User: The target is a tetratricopeptide repeat protein from Fischerella thermalis: MNRGIAYYRQGKYDLAIADYNQTLSINSKSVDAYINRGIAYRRQGKYKLAIADYHRAISFTNTTCHTAFYQNKSDHT
The starting binder is a nanobody, numbered sequentially along its chain: QVQLQESGGGLVQAGGSLRLSCAVSGSISSIYLMGWYRQAPGKQREFVASIFDDGSTYYRDSVKGRFTISRDNAKNTVYLQMNSLKPEDTAVYYCNALIIRGGIGSGNRFYWGQGTQVTVSS

Structure prediction before any mutation:
Amino acid sequence: MNRGIAYYRQGKYDLAIADYNQTLSINSKSVDAYINRGIAYRRQGKYKLAIADYHRAISFTNTTCHTAFYQNKSDHT
Amino acid sequence: QVQLQESGGGLVQAGGSLRLSCAVSGSISSIYLMGWYRQAPGKQREFVASIFDDGSTYYRDSVKGRFTISRDNAKNTVYLQMNSLKPEDTAVYYCNALIIRGGIGSGNRFYWGQGTQVTVSS
């Protein structure tokens, strides 16, 4: 995760995301890694991916918000 | 310490409007994302709308076109304008903020308000 932070500060968002992906492959419940990957996605203009990561982070920090955020479904389709 | 306080809930007839407010107070460095979530009795809490620090917005599809999220950065306040309300919008509405301390890293936190009741009668 620290290498991914350094890449992010250099504006190398793809490399930062790759390091966060590796962190998540080892710890799939890392709240910090989901938040940081979401921040990097937002800097790339990928707002939907950023929000998905924030909802994953929320699900691992607060059970009262858990499954509702993962089921962020449209009701008009 | 960071505190979120919702207001503006109440009872309204179907087709009516309400405006929710959420004020953020305390030791605030940077509010990266603010949003609204809602929970009806016996249901799971669900996403309603969010707004980033650059003004970009996202909505749950069922509220798009009826609800508008906005923020006033000078007041650290987010608003939810709810128009064309339906009985299915009845829920406790919760404000949420992601606060970033010193940019990317550890220690970033989600904060939640206590909720405000919205009841839409037919």
All structures and binding outcomes here are computed, with nothing measured.

Binder I104, in CDR3, rests against target Y8, Y20, N36 and I39. If we swap in I104→V, is the predicted hold any different?

Expert: Not really. Valine keeps target Y8, N36 and I39 and trades Y20 for I5, so a smaller hydrophobic residue seems adequate. The start remains the running best.

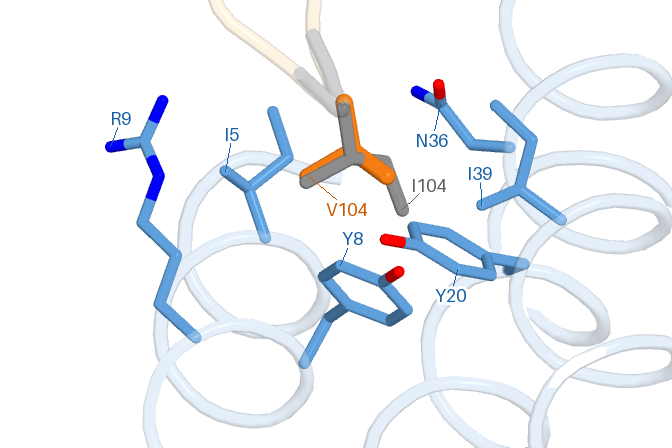
I104→V near target Y8, N36 and I39, with the old side chain gray, the new one orange and target residues blue. Each close-up shows one of several predicted models, with close polar atoms joined by dashes; a bond that most other predictions lack is treated as absent in the text.

User: What about I104→L, on that same patch: a predicted help, a hindrance or neither?

Expert: Neither. Leucine reaches the same target residues as valine, suggesting that the branching matters little. We keep isoleucine.

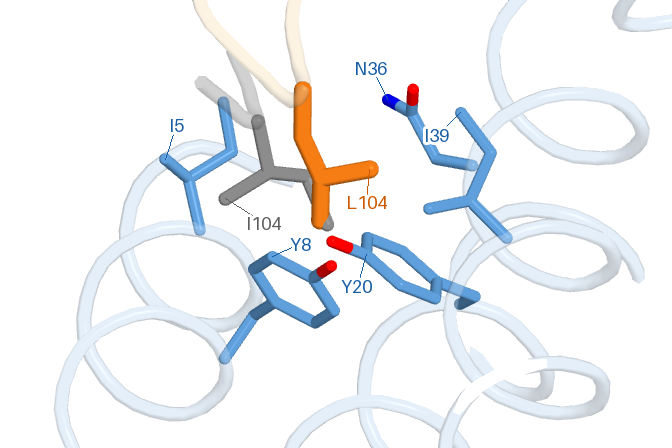
I104→L near target I5, Y8, N36 and I39.

User: Binder N108, in CDR3, only grazes target I35, N36 and I39. Does N108→Y improve the modelled fit?

Expert: No, predicted binding is unchanged, so N108 stays. Tyrosine meets target V31, D32 and I35 and hydrogen-bonds to D32. But the binder shifts and its G105 loses a backbone hydrogen bond to target N36, so gains and losses may cancel.

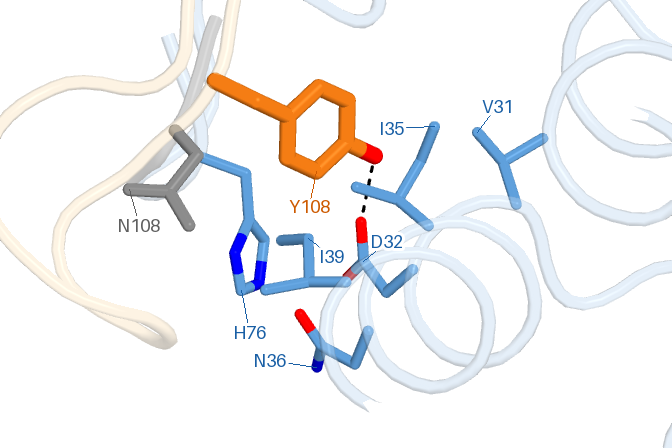
N108→Y near target V31, D32 and I35.

User: Binder S106, in CDR3, just brushes target D32. If I introduce S106→I, does predicted binding go down?

Expert: No, it holds steady. The pose moves and isoleucine finds no lasting partner, which probably leaves it nothing to contribute. Serine stays.

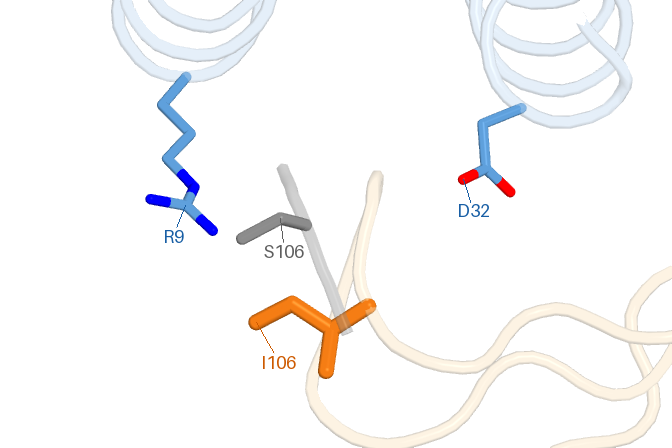
S106→I near target R9 and D32.

User: Does S106→H, at that same spot by target D32, make the modelled association less stable?

Expert: No, stability is about the same. Histidine hydrogen-bonds to target D32, but such a bond may barely repay the loss of bonds to water. The start is still the running best.

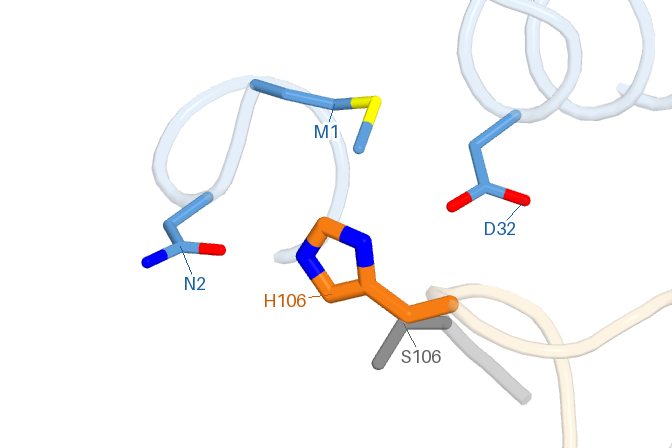
S106→H near target M1, N2 and D32.

User: Back to binder I104, on target Y8, Y20, N36 and I39. True or false: I104→M would cost some predicted binding.

Expert: False; it is retained. Methionine keeps all four partners and adds target I5. With valine, leucine and methionine all matching isoleucine, this position appears tolerant of hydrophobic shapes. I104 stays.

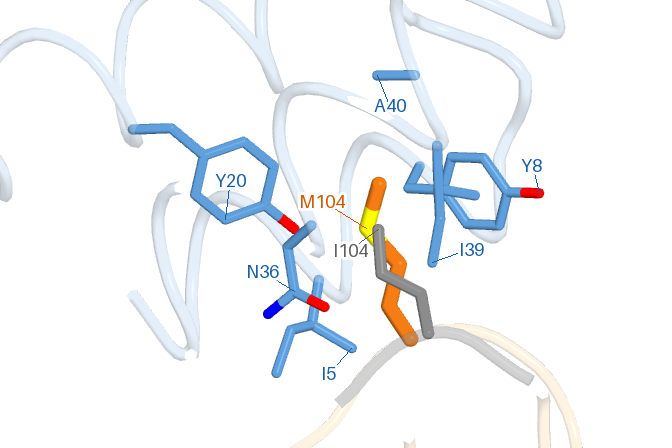
I104→M near target I5, Y8, Y20, N36 and I39.

User: Binder S56, in CDR2, lies against target Y47. With S56→Y, is the binder expected to hold on differently?

Expert: Yes, it is predicted to hold on better. Tyrosine still meets target Y47, and binder D54 now presses against that ring too, though binder I104 leaves target I39. An aromatic ring probably covers Y47 more fully than serine can. This becomes the running best.

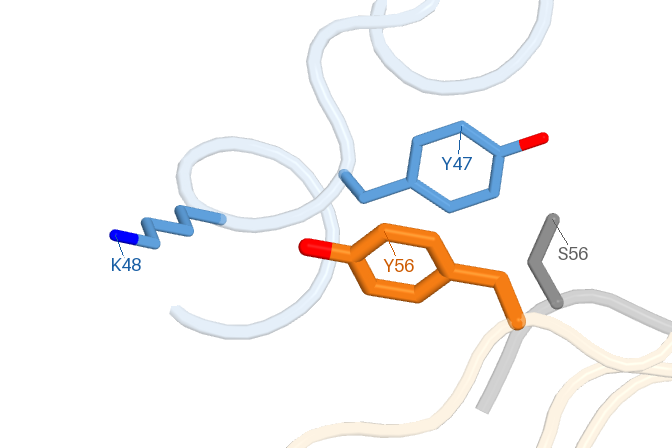
S56→Y near target Y47 and K48.

User: Binder Y56 sits on target Y47. In CDR3, N96 skims target I58 and F110 nestles against target I35, Y54 and I58. What is the predicted verdict on Y56→D/N96→M/F110→V?

Expert: A large hindrance, so it is dropped. Binder D56 forms a salt bridge with target R42, M96 meets target I58, and V110 touches target I58 and T61 but misses I35 and Y54. The binder shifts, and its framework Y37 loses target H55. Removing two aromatic rings plausibly costs more than the salt bridge returns, though no single change can be blamed.

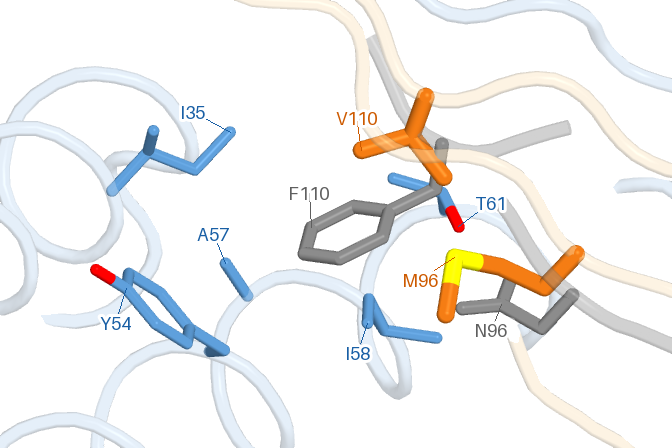
F110→V and N96→M near target I35, Y54, I58 and T61.

User: In CDR2, binder F52 touches target R42, Y47, I51 and Y54, while D54 has a salt bridge to target R42 and a hydrogen bond to Y47. The backbone of G105, in CDR3, bonds to target N36. Does F52→R/D54→S/G105→P improve the modelled fit?

Expert: No, predicted binding worsens, and the running best stands. In a shifted pose, binder R52 keeps only target I51, S54 has no stable partner, and P105 meets target R9. Adding a positive charge and removing a negative one near target R42 probably hurts, as may proline's lack of a backbone hydrogen donor.

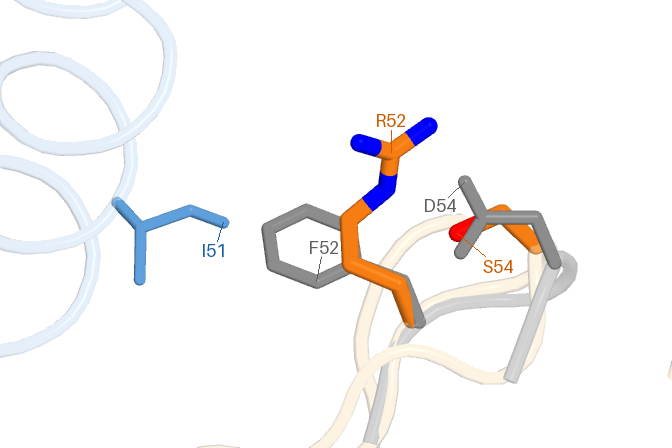
F52→R and D54→S near target I51, with the old binder overlaid on the new pose.

User: Binder L33, in CDR1, touches target Y54; binder D54 holds target R42 and Y47; and F110 covers target I35, Y54 and I58. With L33→W/D54→L/F110→R, does predicted binding go down?

Expert: Yes, sharply, so none is kept. Binder W33 lands on target H55 and I58, L54 retains only contact with Y47, and R110 turns to target V31 and the A57 backbone. The binder moves, and its Y37 again loses target H55. Losing a salt bridge and placing a charge at a hydrophobic patch are both plausible causes.

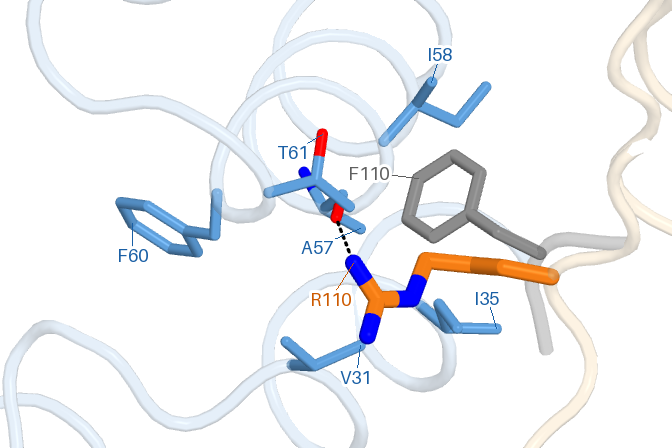
F110→R near target V31, I35, A57 and I58, with the old binder overlaid on the new pose.

User: Binder Y56 leans on target Y47. Does Y56→R make the modelled association less stable?

Expert: Yes, it becomes less stable, so tyrosine stays. Arginine touches and hydrogen-bonds to target Y47, but binder D54 no longer presses on that ring. A flexible cation near target K48 may suit this spot less than an aromatic ring.

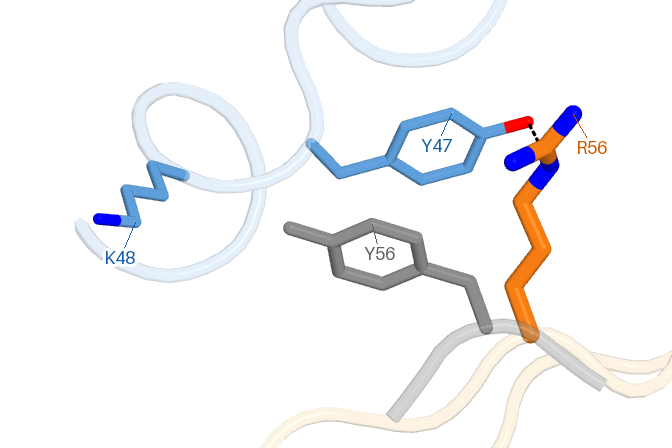
Y56→R near target Y47 and K48.

User: Binder L33 touches target Y54, binder Y58 in CDR2 touches target K48 and I51, and N108 grazes target I35, N36 and I39. True or false: L33→I/Y58→I/N108→P would cost predicted binding.

Expert: False; it gains, and this is the new running best. Binder I33 keeps target Y54, binder I58 sits on target Y47 and I51, and P108 settles onto target I35 and I39. As the pose adjusts, binder F52 gains target A50 and L98 gains I39, while binder Y32 loses target R42 and Y54. Closer hydrophobic packing may explain it, but the three changes share the credit.

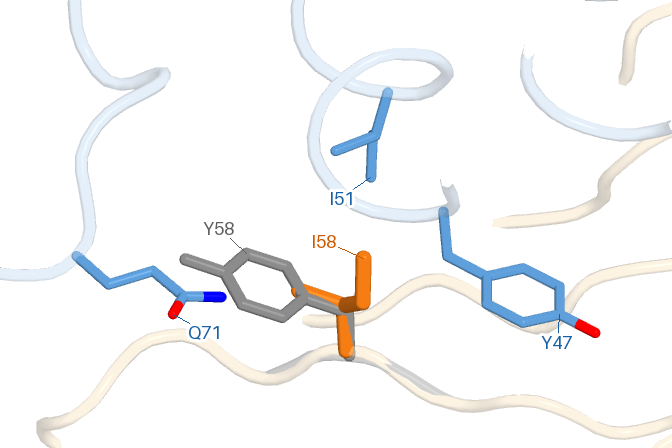
Y58→I near target Y47 and I51, with the old binder overlaid on the new pose.

User: Binder Y56 still lies on target Y47. Does Y56→F alter the predicted hold?

Expert: Not really; it is much as before. Phenylalanine keeps target Y47 despite a shift in pose, suggesting that the ring matters more than the hydroxyl. We keep tyrosine.

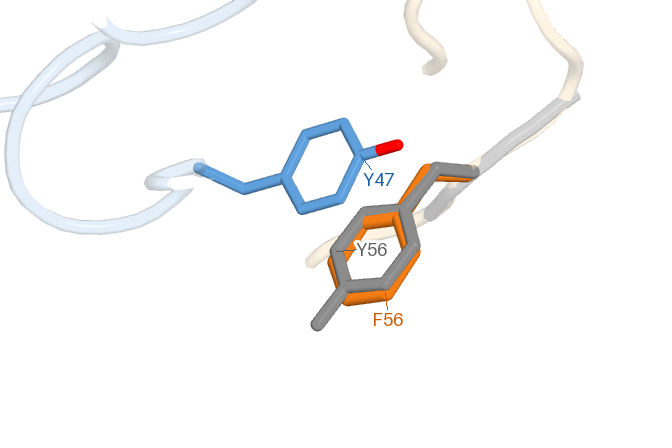
Y56→F near target Y47.

User: Binder Y32, in CDR1, touches target I39; binder I58 touches target Y47 and I51; and L98, in CDR3, touches target I35, I39 and Y54. Is Y32→K/I58→P/L98→I a predicted help, a hindrance or neither?

Expert: A major hindrance, and it is discarded. The pose shifts, with binder K32 still on target I39, P58 losing Y47 and I98 losing I39. Lysine brings a positive charge near target R42 and R43, and proline may disturb the binder's strand, but the causes cannot be separated.

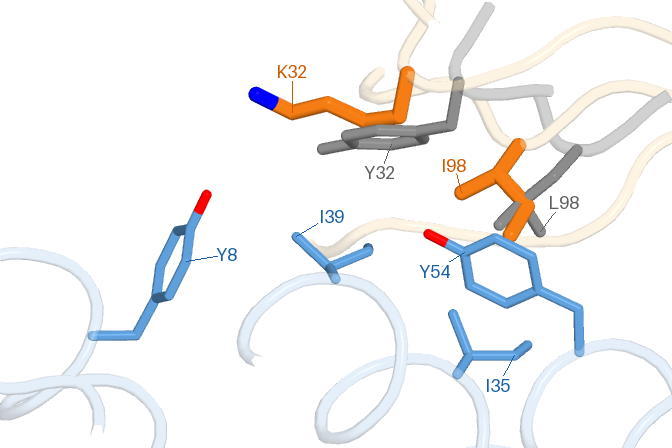
L98→I and Y32→K near target I35, I39 and Y54.

User: Binder I33, L98 and F110 all touch target Y54. L98 also reaches target I35 and I39, and F110 reaches target I35 and I58. Does I33→V/L98→V/F110→E improve the modelled fit?

Expert: No, predicted binding is far worse, and the running best stands. The binder shifts, both valines touch only target Y54, and E110 scarcely reaches the patch phenylalanine covered. Shorter side chains plus a charge probably leave this hydrophobic surface poorly filled.

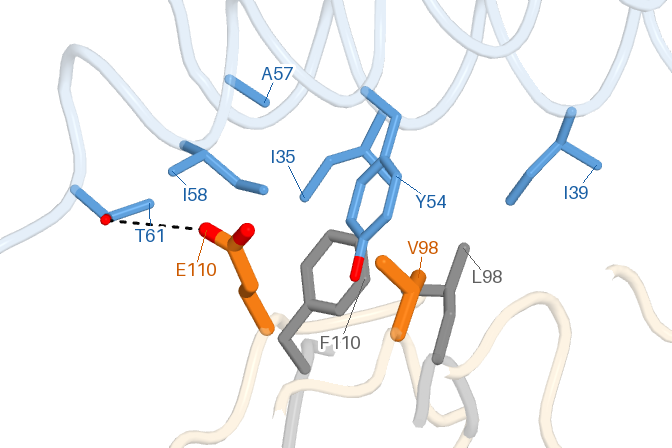
F110→E and L98→V near target I35, I39, Y54 and I58.

User: Binder S30, in CDR1, has no lasting contact with the target. If I introduce S30→R, does predicted binding go down?

Expert: No, it goes up, making this the running best. The arginine lies near target R43, a like charge that would ordinarily repel it, so the contacts do not explain the gain.

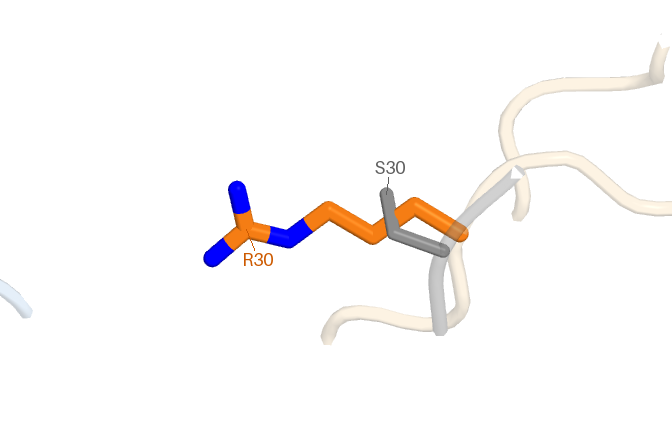
S30→R, with no target residue close enough to be drawn.

User: Binder Y32 touches target I39, while R101 and G107 in CDR3 have no regular partners. Does Y32→N/R101→P/G107→R make the modelled association less stable?

Expert: No, stability is about the same, so it is not adopted. Binder R107 forms a salt bridge with target D32, P101 stays clear of the target, and N32 hardly reaches target I39. The new charge pair may offset the lost ring.

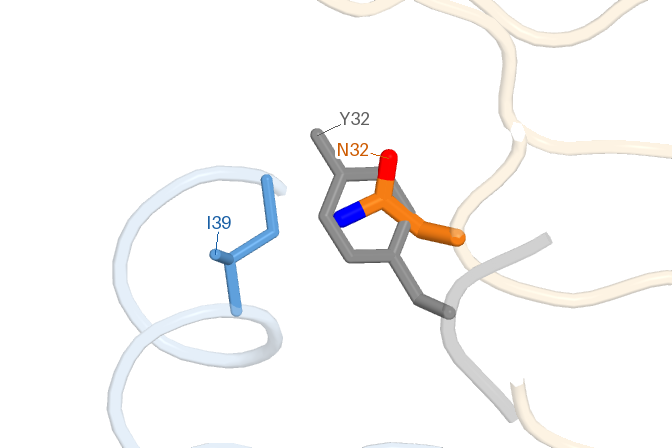
Y32→N near target I39.

User: Start again from binder Y32 on target I39, with R101 and G107 unengaged. True or false: Y32→W/R101→P/G107→R would cost predicted binding.

Expert: False; it gains and becomes the running best. Binder W32 spreads over target I39, R42 and R43, R107 again pairs with target D32, and P101 stays clear. The pose shifts, bringing binder I33 onto target I51. Only position 32 differs from the previous variant, so tryptophan is favored over asparagine, probably because its broad ring can lie against both isoleucine and arginine. What the other two changes add is unresolved.

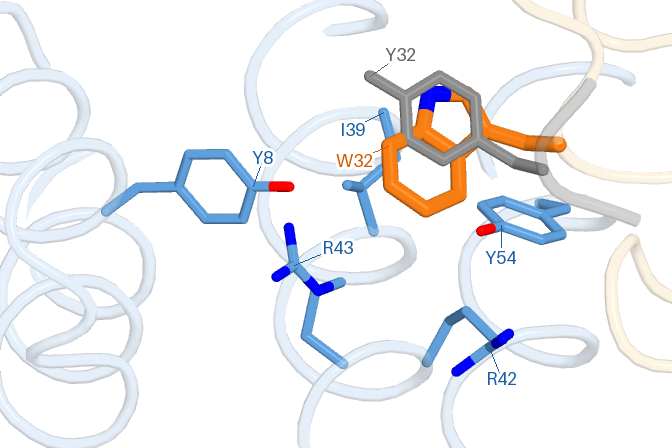
Y32→W near target I39, R42 and R43.

User: Binder D54 bonds to target R42 and Y47. In CDR3, R109 has no steady partner and Y111 brushes target N72 and H76. With D54→E/R109→L/Y111→W, is the predicted hold any different?

Expert: Yes, it weakens greatly, so this is set aside. Binder E54 preserves both bonds, L109 has no partner, and W111 meets target Q71. The pose moves, with binder W32 losing target R43 and binder I33 and F47 losing target I51. Longer or bulkier side chains may unseat the binder, but which change is responsible is unclear.

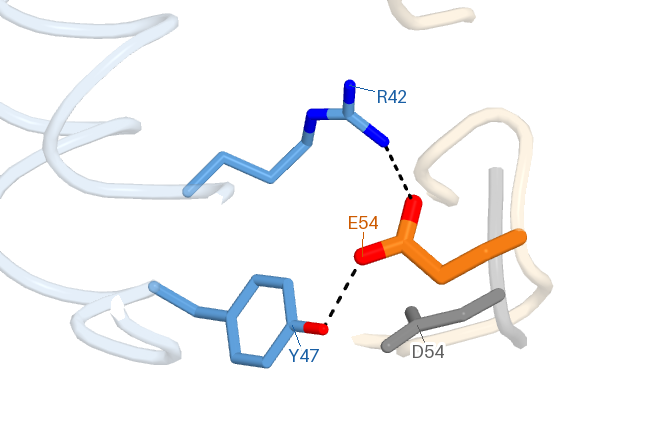
D54→E near target R42 and Y47.

User: Which design is best overall, and what does this target want?

Expert: The best carries S30→R/Y32→W/L33→I/S56→Y/Y58→I/R101→P/G107→R/N108→P and is predicted to bind far better than the start, with a confidently modelled interface: QVQLQESGGGLVQAGGSLRLSCAVSGSISRIWIMGWYRQAPGKQREFVASIFDDGYTIYRDSVKGRFTISRDNAKNTVYLQMNSLKPEDTAVYYCNALIIPGGIGSRPRFYWGQGTQVTVSS

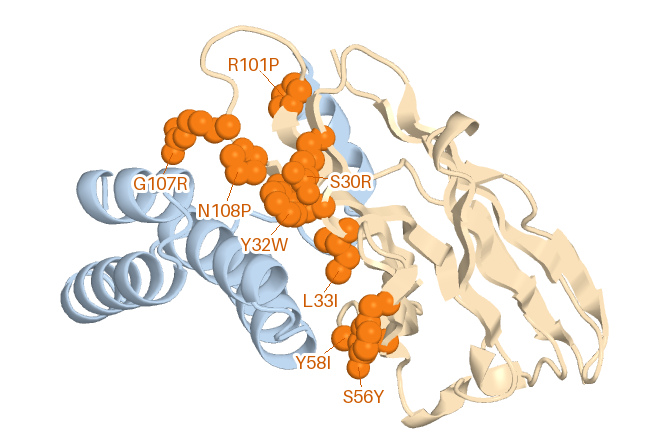
The whole final complex, with the target pale blue, the binder pale orange and side chains that differ from the start as orange spheres.

The predictions favor hydrophobic cover for the target's helical face. Binder L98, P108, F110 and W112 fill the patch formed by target I35, I39, Y54 and I58. Binder I33 and I58 flank target I51, and framework Y37 and F47 hold target H55.

Around target R42 and Y47, they favor rings and acids: tryptophan at binder 32, tyrosine or phenylalanine at 56, and retaining F52, D53 and D54. Binder R107 complements target D32, though its separate value is unknown, and R30 helps for no evident reason. Binder 104 and 106 tolerate the substitutions tried without gaining from them.

The predictions argue against arginine at binder 56. They also disfavor shrinking or charging F110 and replacing F52, D54 or L98, although those warnings all come from combined changes.